The starting design was a nanobody set against a molybdopterin synthase sulfur carrier subunit from Planctomycetota. All structures and binding outcomes here were predicted by computation, and none was measured. Residues are numbered sequentially along each chain, not by an antibody scheme.

Target: MGRVADEGIMLQVKLFAQARQLAGSTQIELPWSDGQNVSRLKTELGQRCPALVPLIPSLLVAINNVYAANEAEIRCSDEVACFPPVSGG

Starting design: QVQLQESGGGLVQAGGSLRLSCAASGSTLSAYTMGWYRQAPGKEREFVAAIRIDGSTEYADSVKGRFTISRDNAKNTVYLQMNSLKPEDTAVYYCAVPYIYGEPYLYWGQGTQVTVSS

The predicted pose of the binder on its target:
């Protein structure tokens, strides 16, 4: 089985709360390639949405409605959402 | 790895202008989005302006029409031209490379103080 071609797959990333406000959008498209993970997603977010940069170190990422660590793999069919941390608790 | 050095800050009267510079070493700035951020005493660091690889720019609403970001790739330097300065612009200004591919780190400069007197 061949690898997915470099040219085509975009991941839809939903943004909530302060992340949505700073980005000015409810979602963004980021490139996906085999081996994508939460850490690389955060890198892409900073490059595409510089207004988010101060928030990114604390940003929470959910994959298919489950919060994920930076090393967690993201597949091309996954639903990805980003949230700022919620204080209190 | 990447080192960023801001310069050009100072004391200026309201209505005045300053031009900040951010010189980089250890990486080529043209390969990345570059941004300016600022932090006033007792406040969180906030976004000011950014310039993307394709040259497109983005500004915080509070500075639109007054500040201009630009890049000189030959000098590996990013600039922030600040016009019509207000006391509210008083802050330490930082340039940053927001997250380089394969690096978990956000690279900041040391900052340069801008003080706008009324």
């Amino acid at each position: 089985m061949g690898r997915v071609a470099d040219e085509g797959i975009m991941l839809q990333v939903k943004l909530f709360a302060q992340a949505r406000q700073l980005a000015g959008s409810t979602q963004i498209e980021l490139p996906w390639s085999d081996g994508q993970n939460v850490s690389r997603l955060k890198t892409e977010l900073g490059q595409r949405c510089p207004a988010l940069v101060p928030l990114i170190p604390s940003l929470l990422v959910a994959i298919n409605n489950v919060y994920a660590a930076n090393e967690a793999e993201i597949r091309c069919s996954d639903e990805v959402a980003c949230f700022p941390p919620v204080s209190g608790g | 790895q990447v080192q960023l050095q801001e310069s050009g800050g100072g004391l200026v009267q309201a209505g005045g202008s300053l031009r900040l510079s951010c010189a980089a070493s250890g990486s080529t700035l043209s390969a990345y989005t570059m941004g300016w951020y600022r932090q006033a005493p007792g406040k969180e660091r906030e976004f000011v302006a950014a310039i993307r690889i394709d040259g497109s720019t983005e500004y915080a609403d509070s500075v639109k029409g007054r500040f201009t970001i630009s890049r000189d790739n030959a000098k590996n330097t990013v600039y922030l031209q600040m016009n019509s300065l207000k006391p509210e612009d008083t802050a330490v200004y930082y340039c940053a490379v927001p997250y380089i591919y394969g690096e978990p780190y956000l690279y900041w400069g040391q900052g340069t103080q801008v003080t706008v007197s009324s």

The binder sat on a helical surface around target Pro50, which was enclosed by binder Thr33 (CDR1), Phe47 (framework), Ala50 and Arg52 (CDR2). Thr33 hydrogen-bonded to target Gln47, while Arg52 and framework Tyr37 bonded to the target backbone at Arg48 and Pro50, respectively. In CDR3, Pro98 lay against target Gly46 and Val53, Tyr99 against Thr43 and Ile56, and Leu106 against Val53.

## Candidate 1

Changing binder threonine 33 to proline and tyrosine 101 to phenylalanine was predicted to destabilize the complex severely. No reliable pose emerged. Thr33 had bonded to target Gln47 through both backbone and side chain, whereas Tyr101 only grazed target Thr43. Proline has neither a hydroxyl nor a backbone NH, which may explain the loss, although the substitutions were not separated.

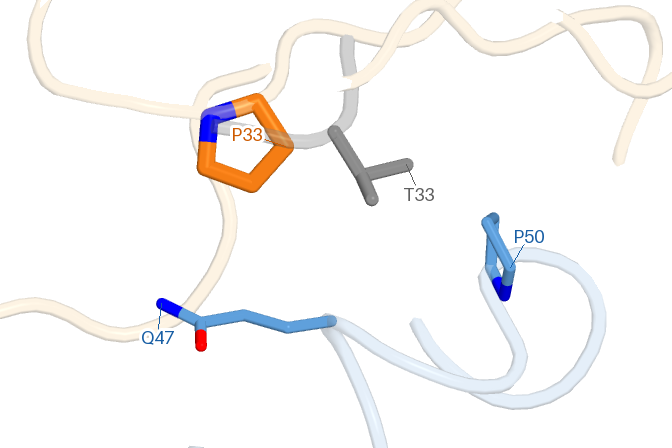
Threonine 33 to proline near target Gln47 and Pro50, with the old side chain gray, the new one orange and target residues blue. In every panel, a dashed line is a polar contact in that particular model; some don't hold up in repeat predictions, and the text doesn't count them.

## Candidate 2

Binder proline 98 to isoleucine was predicted to destabilize the complex greatly. The proline had rested on target Gly46 and Val53, and the variant could not be placed with confidence. A branched side chain may have fitted poorly among the surrounding CDR3 residues.

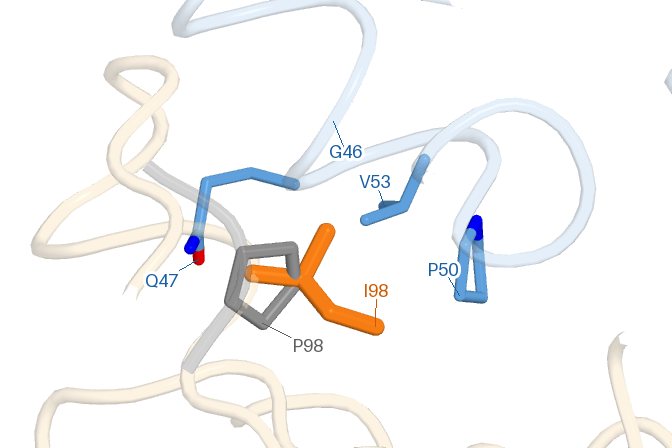
Proline 98 to isoleucine, overlaid on the earlier pose, with target Gly46, Gln47, Pro50 and Val53.

## Candidate 3

Predicted stability was essentially unchanged by binder tyrosine 32 to phenylalanine. Either CDR1 ring only brushed target Gln47, so the hydroxyl appeared to contribute little. The starting design was kept.

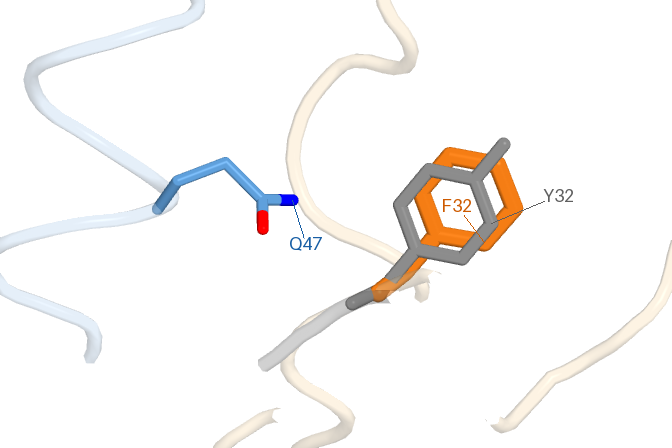
Tyrosine 32 to phenylalanine beside target Gln47.

## Candidate 4

Binder alanine 50 to phenylalanine was predicted to destabilize the complex sharply. The alanine's methyl had sat directly against target Pro50, and the variant had no dependable pose. The pocket probably lacked room for a ring.

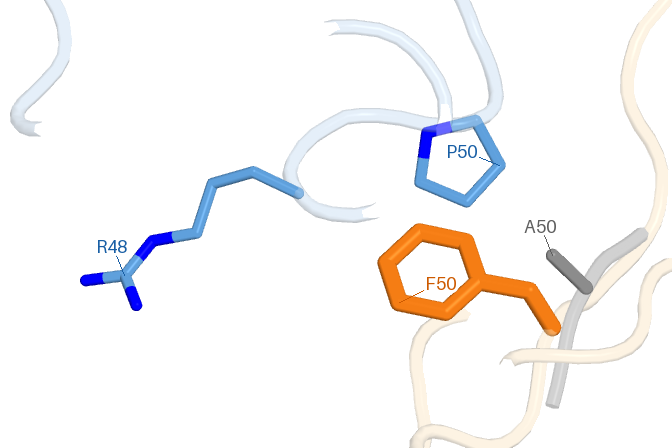
Alanine 50 to phenylalanine with target Arg48 and Pro50.

## Candidate 5

Binder leucine 106 to alanine was predicted to stabilize the complex. Contact with target Val53 became marginal, but binder Pro104 gained packing against target Lys42. Removing bulk may have let CDR3 settle differently. This became the best design so far.

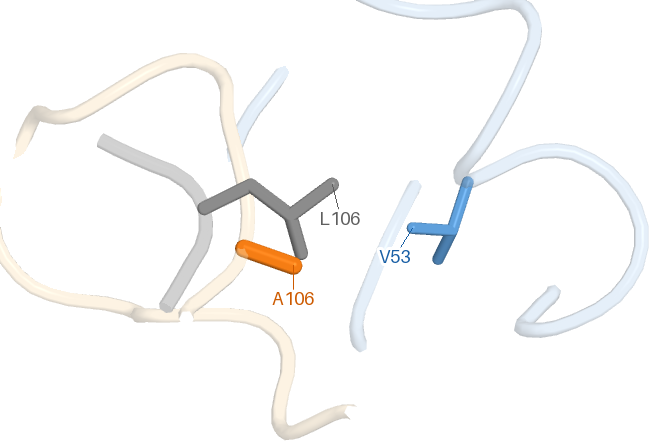
Leucine 106 to alanine beside target Val53.

## Candidate 6

Together, binder proline 98 to lysine and glycine 102 to asparagine were predicted to destabilize the complex severely. In the best design so far, Pro98 touched target Gly46, Gln47 and Val53 and made a backbone hydrogen bond to Gln47, while the Gly102 backbone bonded to target Ser39. The variant's placement was uncertain. A charge on a largely nonpolar patch, or the loss of glycine's flexibility, could have been responsible.

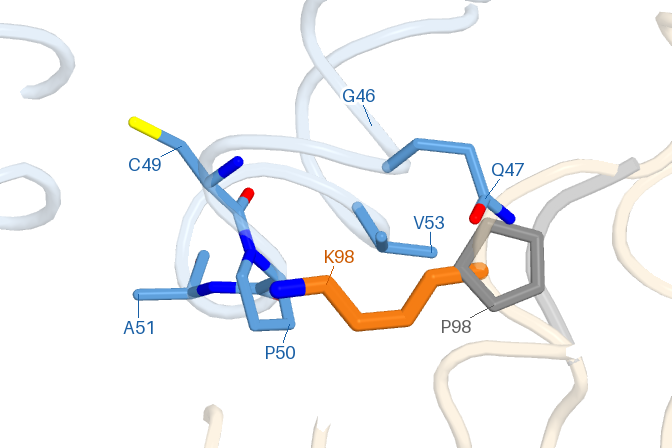
Proline 98 to lysine, overlaid on the earlier pose, with target residues including Gly46, Gln47 and Val53.

## Candidate 7

Binder tyrosine 99 to phenylalanine was predicted to destabilize the complex. Tyrosine had only skimmed target Thr43 and Gln47, whereas phenylalanine packed against Thr43 and Ile56. The closer packing did not explain the decline.

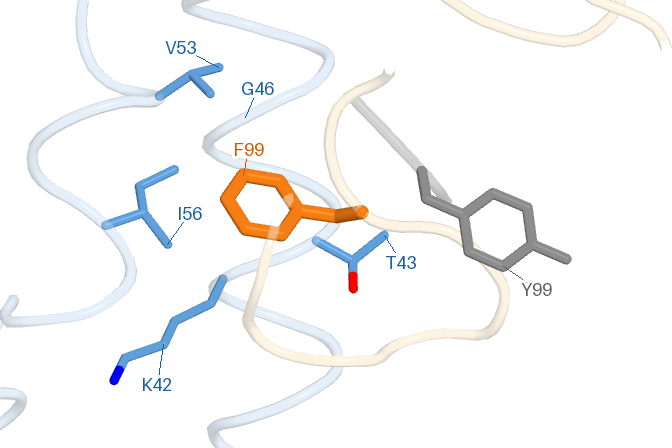
Tyrosine 99 to phenylalanine with target residues including Thr43 and Ile56.

## Candidate 8

Binder isoleucine 100 to leucine left predicted stability about the same. Leucine lay more firmly on target Thr43, and binder Tyr105 reached target Lys42, Ile56 and Asn70. However, binder Pro98 lost its Gln47 bond and Val53 contact, and Pro104 left Lys42. Gains and losses apparently balanced, and Ile100 was retained.

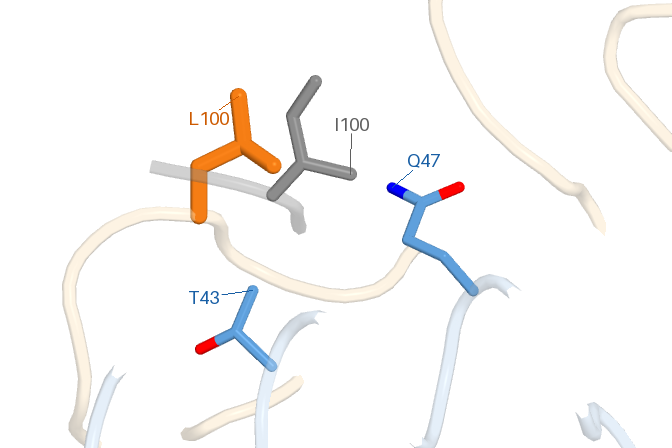
Isoleucine 100 to leucine near target Thr43 and Gln47.

## Candidate 9

A large predicted destabilization followed binder alanine 50 to tyrosine combined with arginine 52 to tyrosine. Ala50 had touched target Pro50, and Arg52 had bonded to the backbone of target Arg48. No credible pose remained. Crowding at position 50 would agree with candidate 4, though losing the arginine may also have mattered.

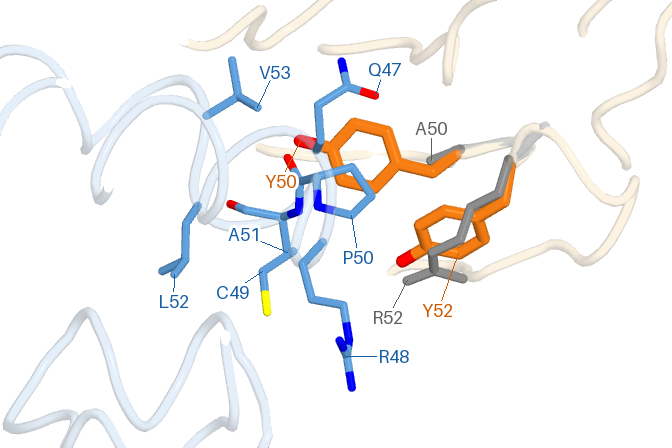
Alanine 50 to tyrosine and arginine 52 to tyrosine, overlaid on the earlier pose, with target residues including Arg48 and Pro50.

## Candidate 10

Binder glutamate 103 to aspartate, with proline 104 to valine, made little difference to predicted stability. The Glu103 backbone had bonded to target Thr43 and Pro104 had met target Lys42, but neither replacement held a steady contact. Binder Thr33 also lost a bond to Gln47. Binder Tyr105 engaged target Lys42, Ile56 and Asn70, perhaps compensating. Neither substitution was kept.

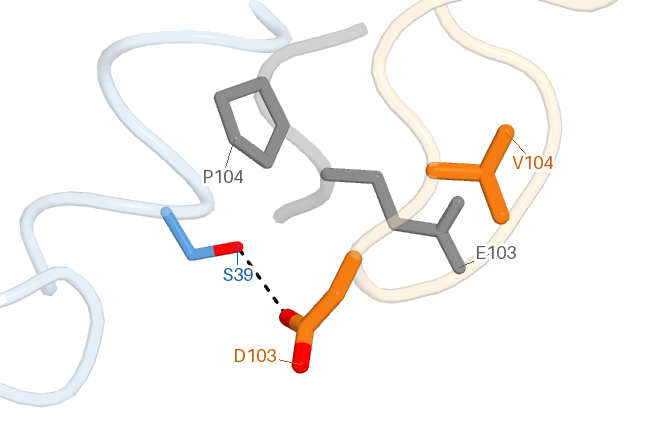
Glutamate 103 to aspartate and proline 104 to valine near target Ser39, with the old binder overlaid on the new pose.

## Candidate 11

Binder isoleucine 100 to valine and alanine 106 to arginine were jointly predicted to destabilize the complex. The original residues had lightly touched target Thr43 and Val53, respectively, and the variant lacked a reliable pose. A long, charged arginine may have been unsuitable beside Val53, but its effect was not isolated.

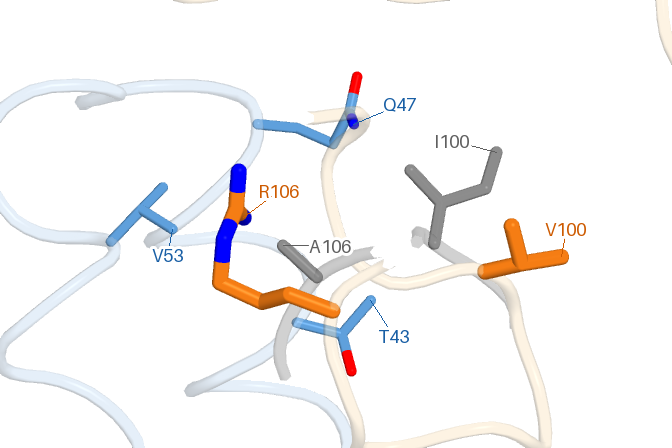
Isoleucine 100 to valine and alanine 106 to arginine, overlaid on the earlier pose, with target Thr43, Gln47 and Val53.

## Candidate 12

With binder glutamate 103 to serine, the complex was predicted to be about as stable as before. The backbone bond to target Thr43 disappeared, as did binder Pro104's contact with target Lys42. As in candidate 10, these contacts seemed dispensable. Serine was not carried forward.

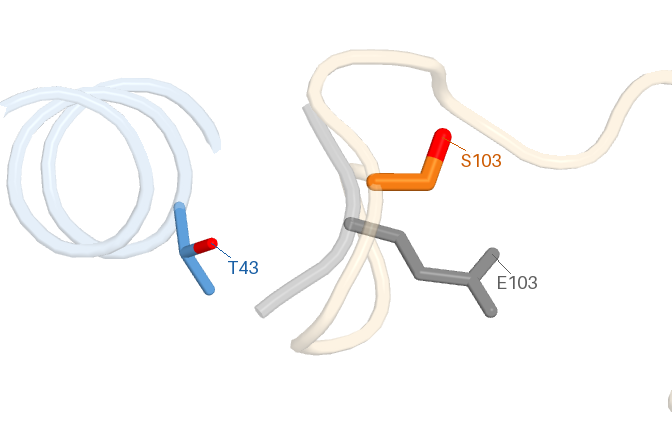
Glutamate 103 to serine near target Thr43.

## Candidate 13

Binder proline 98 to arginine, paired with glycine 102 to glutamate, was predicted to destabilize the complex greatly. No convincing pose replaced the one in which Pro98 met target Gly46, Gln47 and Val53 and Gly102 bonded to Ser39. As in candidate 6, either a charge at 98 or a side chain at 102 could have been the cause.

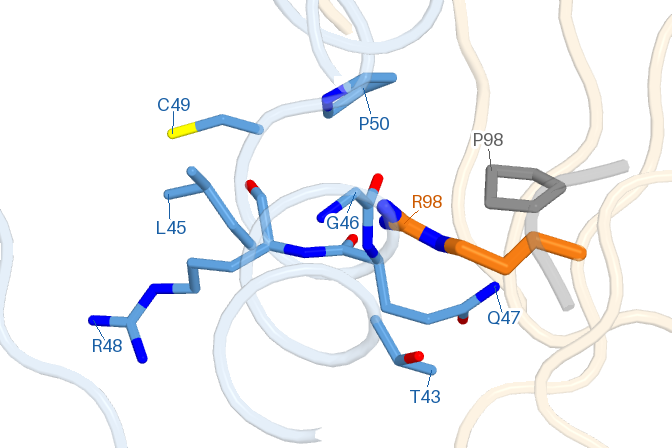
Proline 98 to arginine, overlaid on the earlier pose, with target residues including Gly46, Gln47 and Pro50.

## Candidate 14

Binder proline 98 to isoleucine, now in the presence of Ala106, was predicted to stabilize the complex. Of proline's contacts, isoleucine kept only the nonpolar one with target Val53. Elsewhere, binder Glu44 bonded to target Gln18, binder Glu58 met target Pro50, and the Ile100 backbone bonded to target Thr43. Binder Thr33 lost its hold on Pro50 and the Gln47 backbone, and Pro104 left Lys42.

This became the best design so far. It differed from candidate 2 only at position 106, suggesting that trimming the leucine had made room for isoleucine, as both lay by Val53.

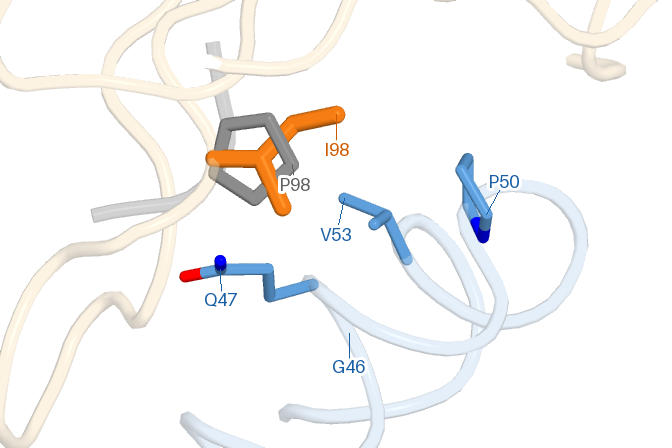
Proline 98 to isoleucine with target Gly46, Gln47, Pro50 and Val53.

## Candidate 15

Binder tyrosine 105 to arginine was predicted to destabilize the complex severely. The tyrosine had lain across target Ser39, Lys42 and Ile56 and hydrogen-bonded to Asn70. The variant gave no trustworthy pose, plausibly because it removed the ring and put a positive charge near Lys42.

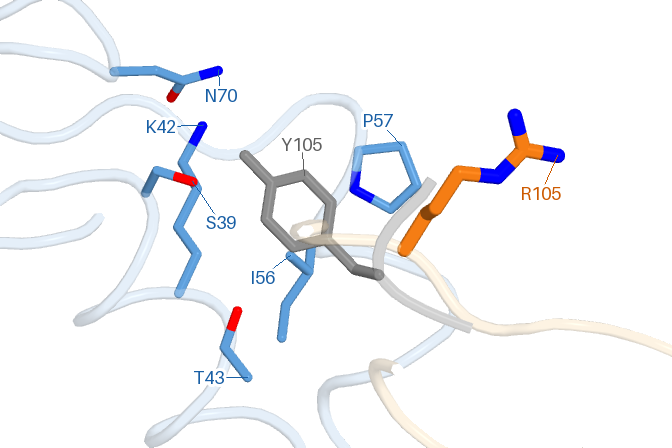
Tyrosine 105 to arginine with target residues including Lys42, Ile56 and Asn70.

## Candidate 16

Changing binder tyrosine 105 to leucine was predicted to destabilize the complex. Leucine touched only target Pro57, and the backbones of binder Ile100 and Gly102 lost their bonds to target Thr43. Nonpolar character alone was apparently insufficient without the ring's reach.

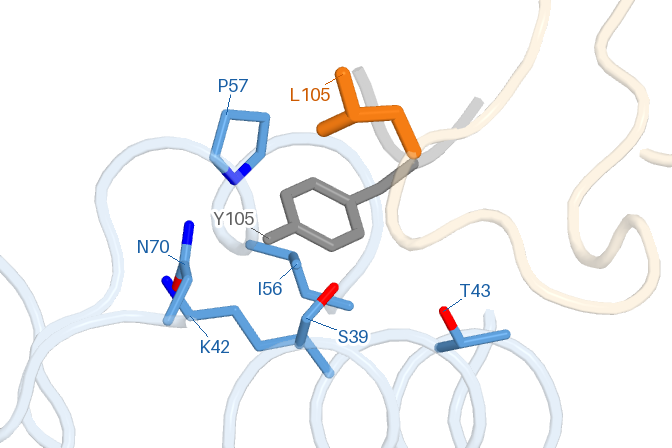
Tyrosine 105 to leucine with target residues including Lys42, Ile56 and Pro57.

## Candidate 17

For binder tyrosine 105 to histidine, the predicted destabilization was large. Histidine made no lasting target contact, and binder Ile100 traded its bond to target Thr43 for packing on Gln47. The smaller, more polar ring probably suited Ile56 and the hydrocarbon stem of Lys42 poorly.

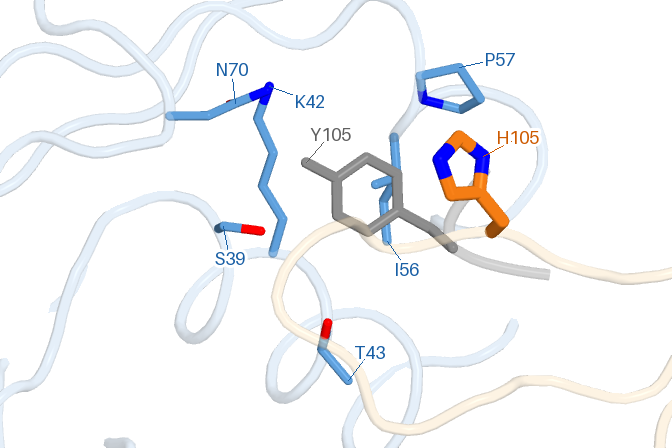
Tyrosine 105 to histidine with target residues including Ser39, Lys42 and Ile56.

## Candidate 18

Binder tyrosine 99 to serine and tyrosine 105 to phenylalanine were together predicted to stabilize the complex. Tyr99 had lain against target Thr43, Glu44 and Gln47, bonding to Glu44; serine instead made a backbone bond to Gln47. Binder Ile98 gained one too, while Ile100 lost its bond to Thr43. Phe105 gave up target Ser39 and Asn70 but covered Lys42, Ile56 and Pro57, so the tyrosine hydroxyl seemed unnecessary here. Both substitutions were kept, and neither could be credited alone.

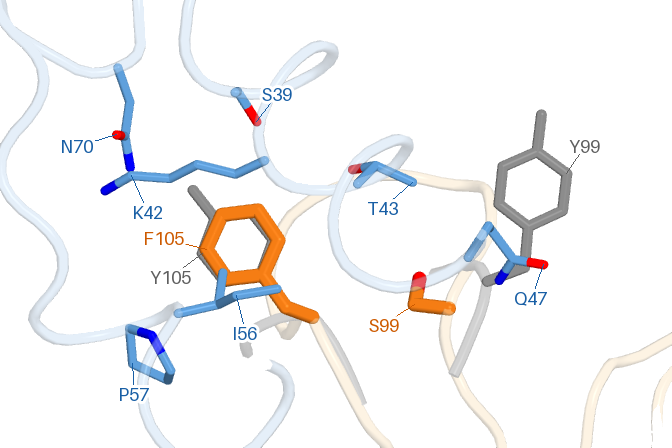
Tyrosine 99 to serine and tyrosine 105 to phenylalanine with target residues including Lys42, Gln47, Ile56 and Pro57.

## What the predictions favored

Candidate 18 was the best design overall, carrying Ile98, Ser99, Phe105 and Ala106. Its modelled interface was confident, and its complex was predicted to be far more stable than the starting one.

Final design: QVQLQESGGGLVQAGGSLRLSCAASGSTLSAYTMGWYRQAPGKEREFVAAIRIDGSTEYADSVKGRFTISRDNAKNTVYLQMNSLKPEDTAVYYCAVISIYGEPFAYWGQGTQVTVSS

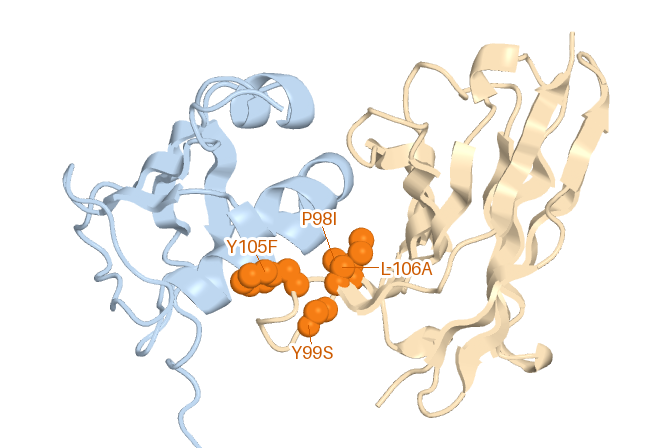
The final complex, with the target pale blue, the binder pale orange and side chains that differ from the start as orange spheres.

The predictions favored a close fit around target Pro50, with a small side chain at binder position 50 flanked by Tyr37, Phe47 and Arg52. Target Gln47 was the polar hub, bonding to binder Thr33, Arg52 and the backbones of Ile98 and Ser99. The patch around target Val53 suited nonpolar isoleucine at binder 98, provided that 106 was small. Target Lys42, Ile56 and Pro57 suited a six-membered aromatic ring at binder 105. Binder positions 32, 100, 103 and 104 tolerated some variation.

The predictions disfavored rings at binder 50, isoleucine at 98 alongside Leu106, phenylalanine at 99, and arginine, histidine or leucine at 105. Proline at 33, positive charges at 98 or 106 and replacement of Gly102 also accompanied losses, but were tested only in pairs.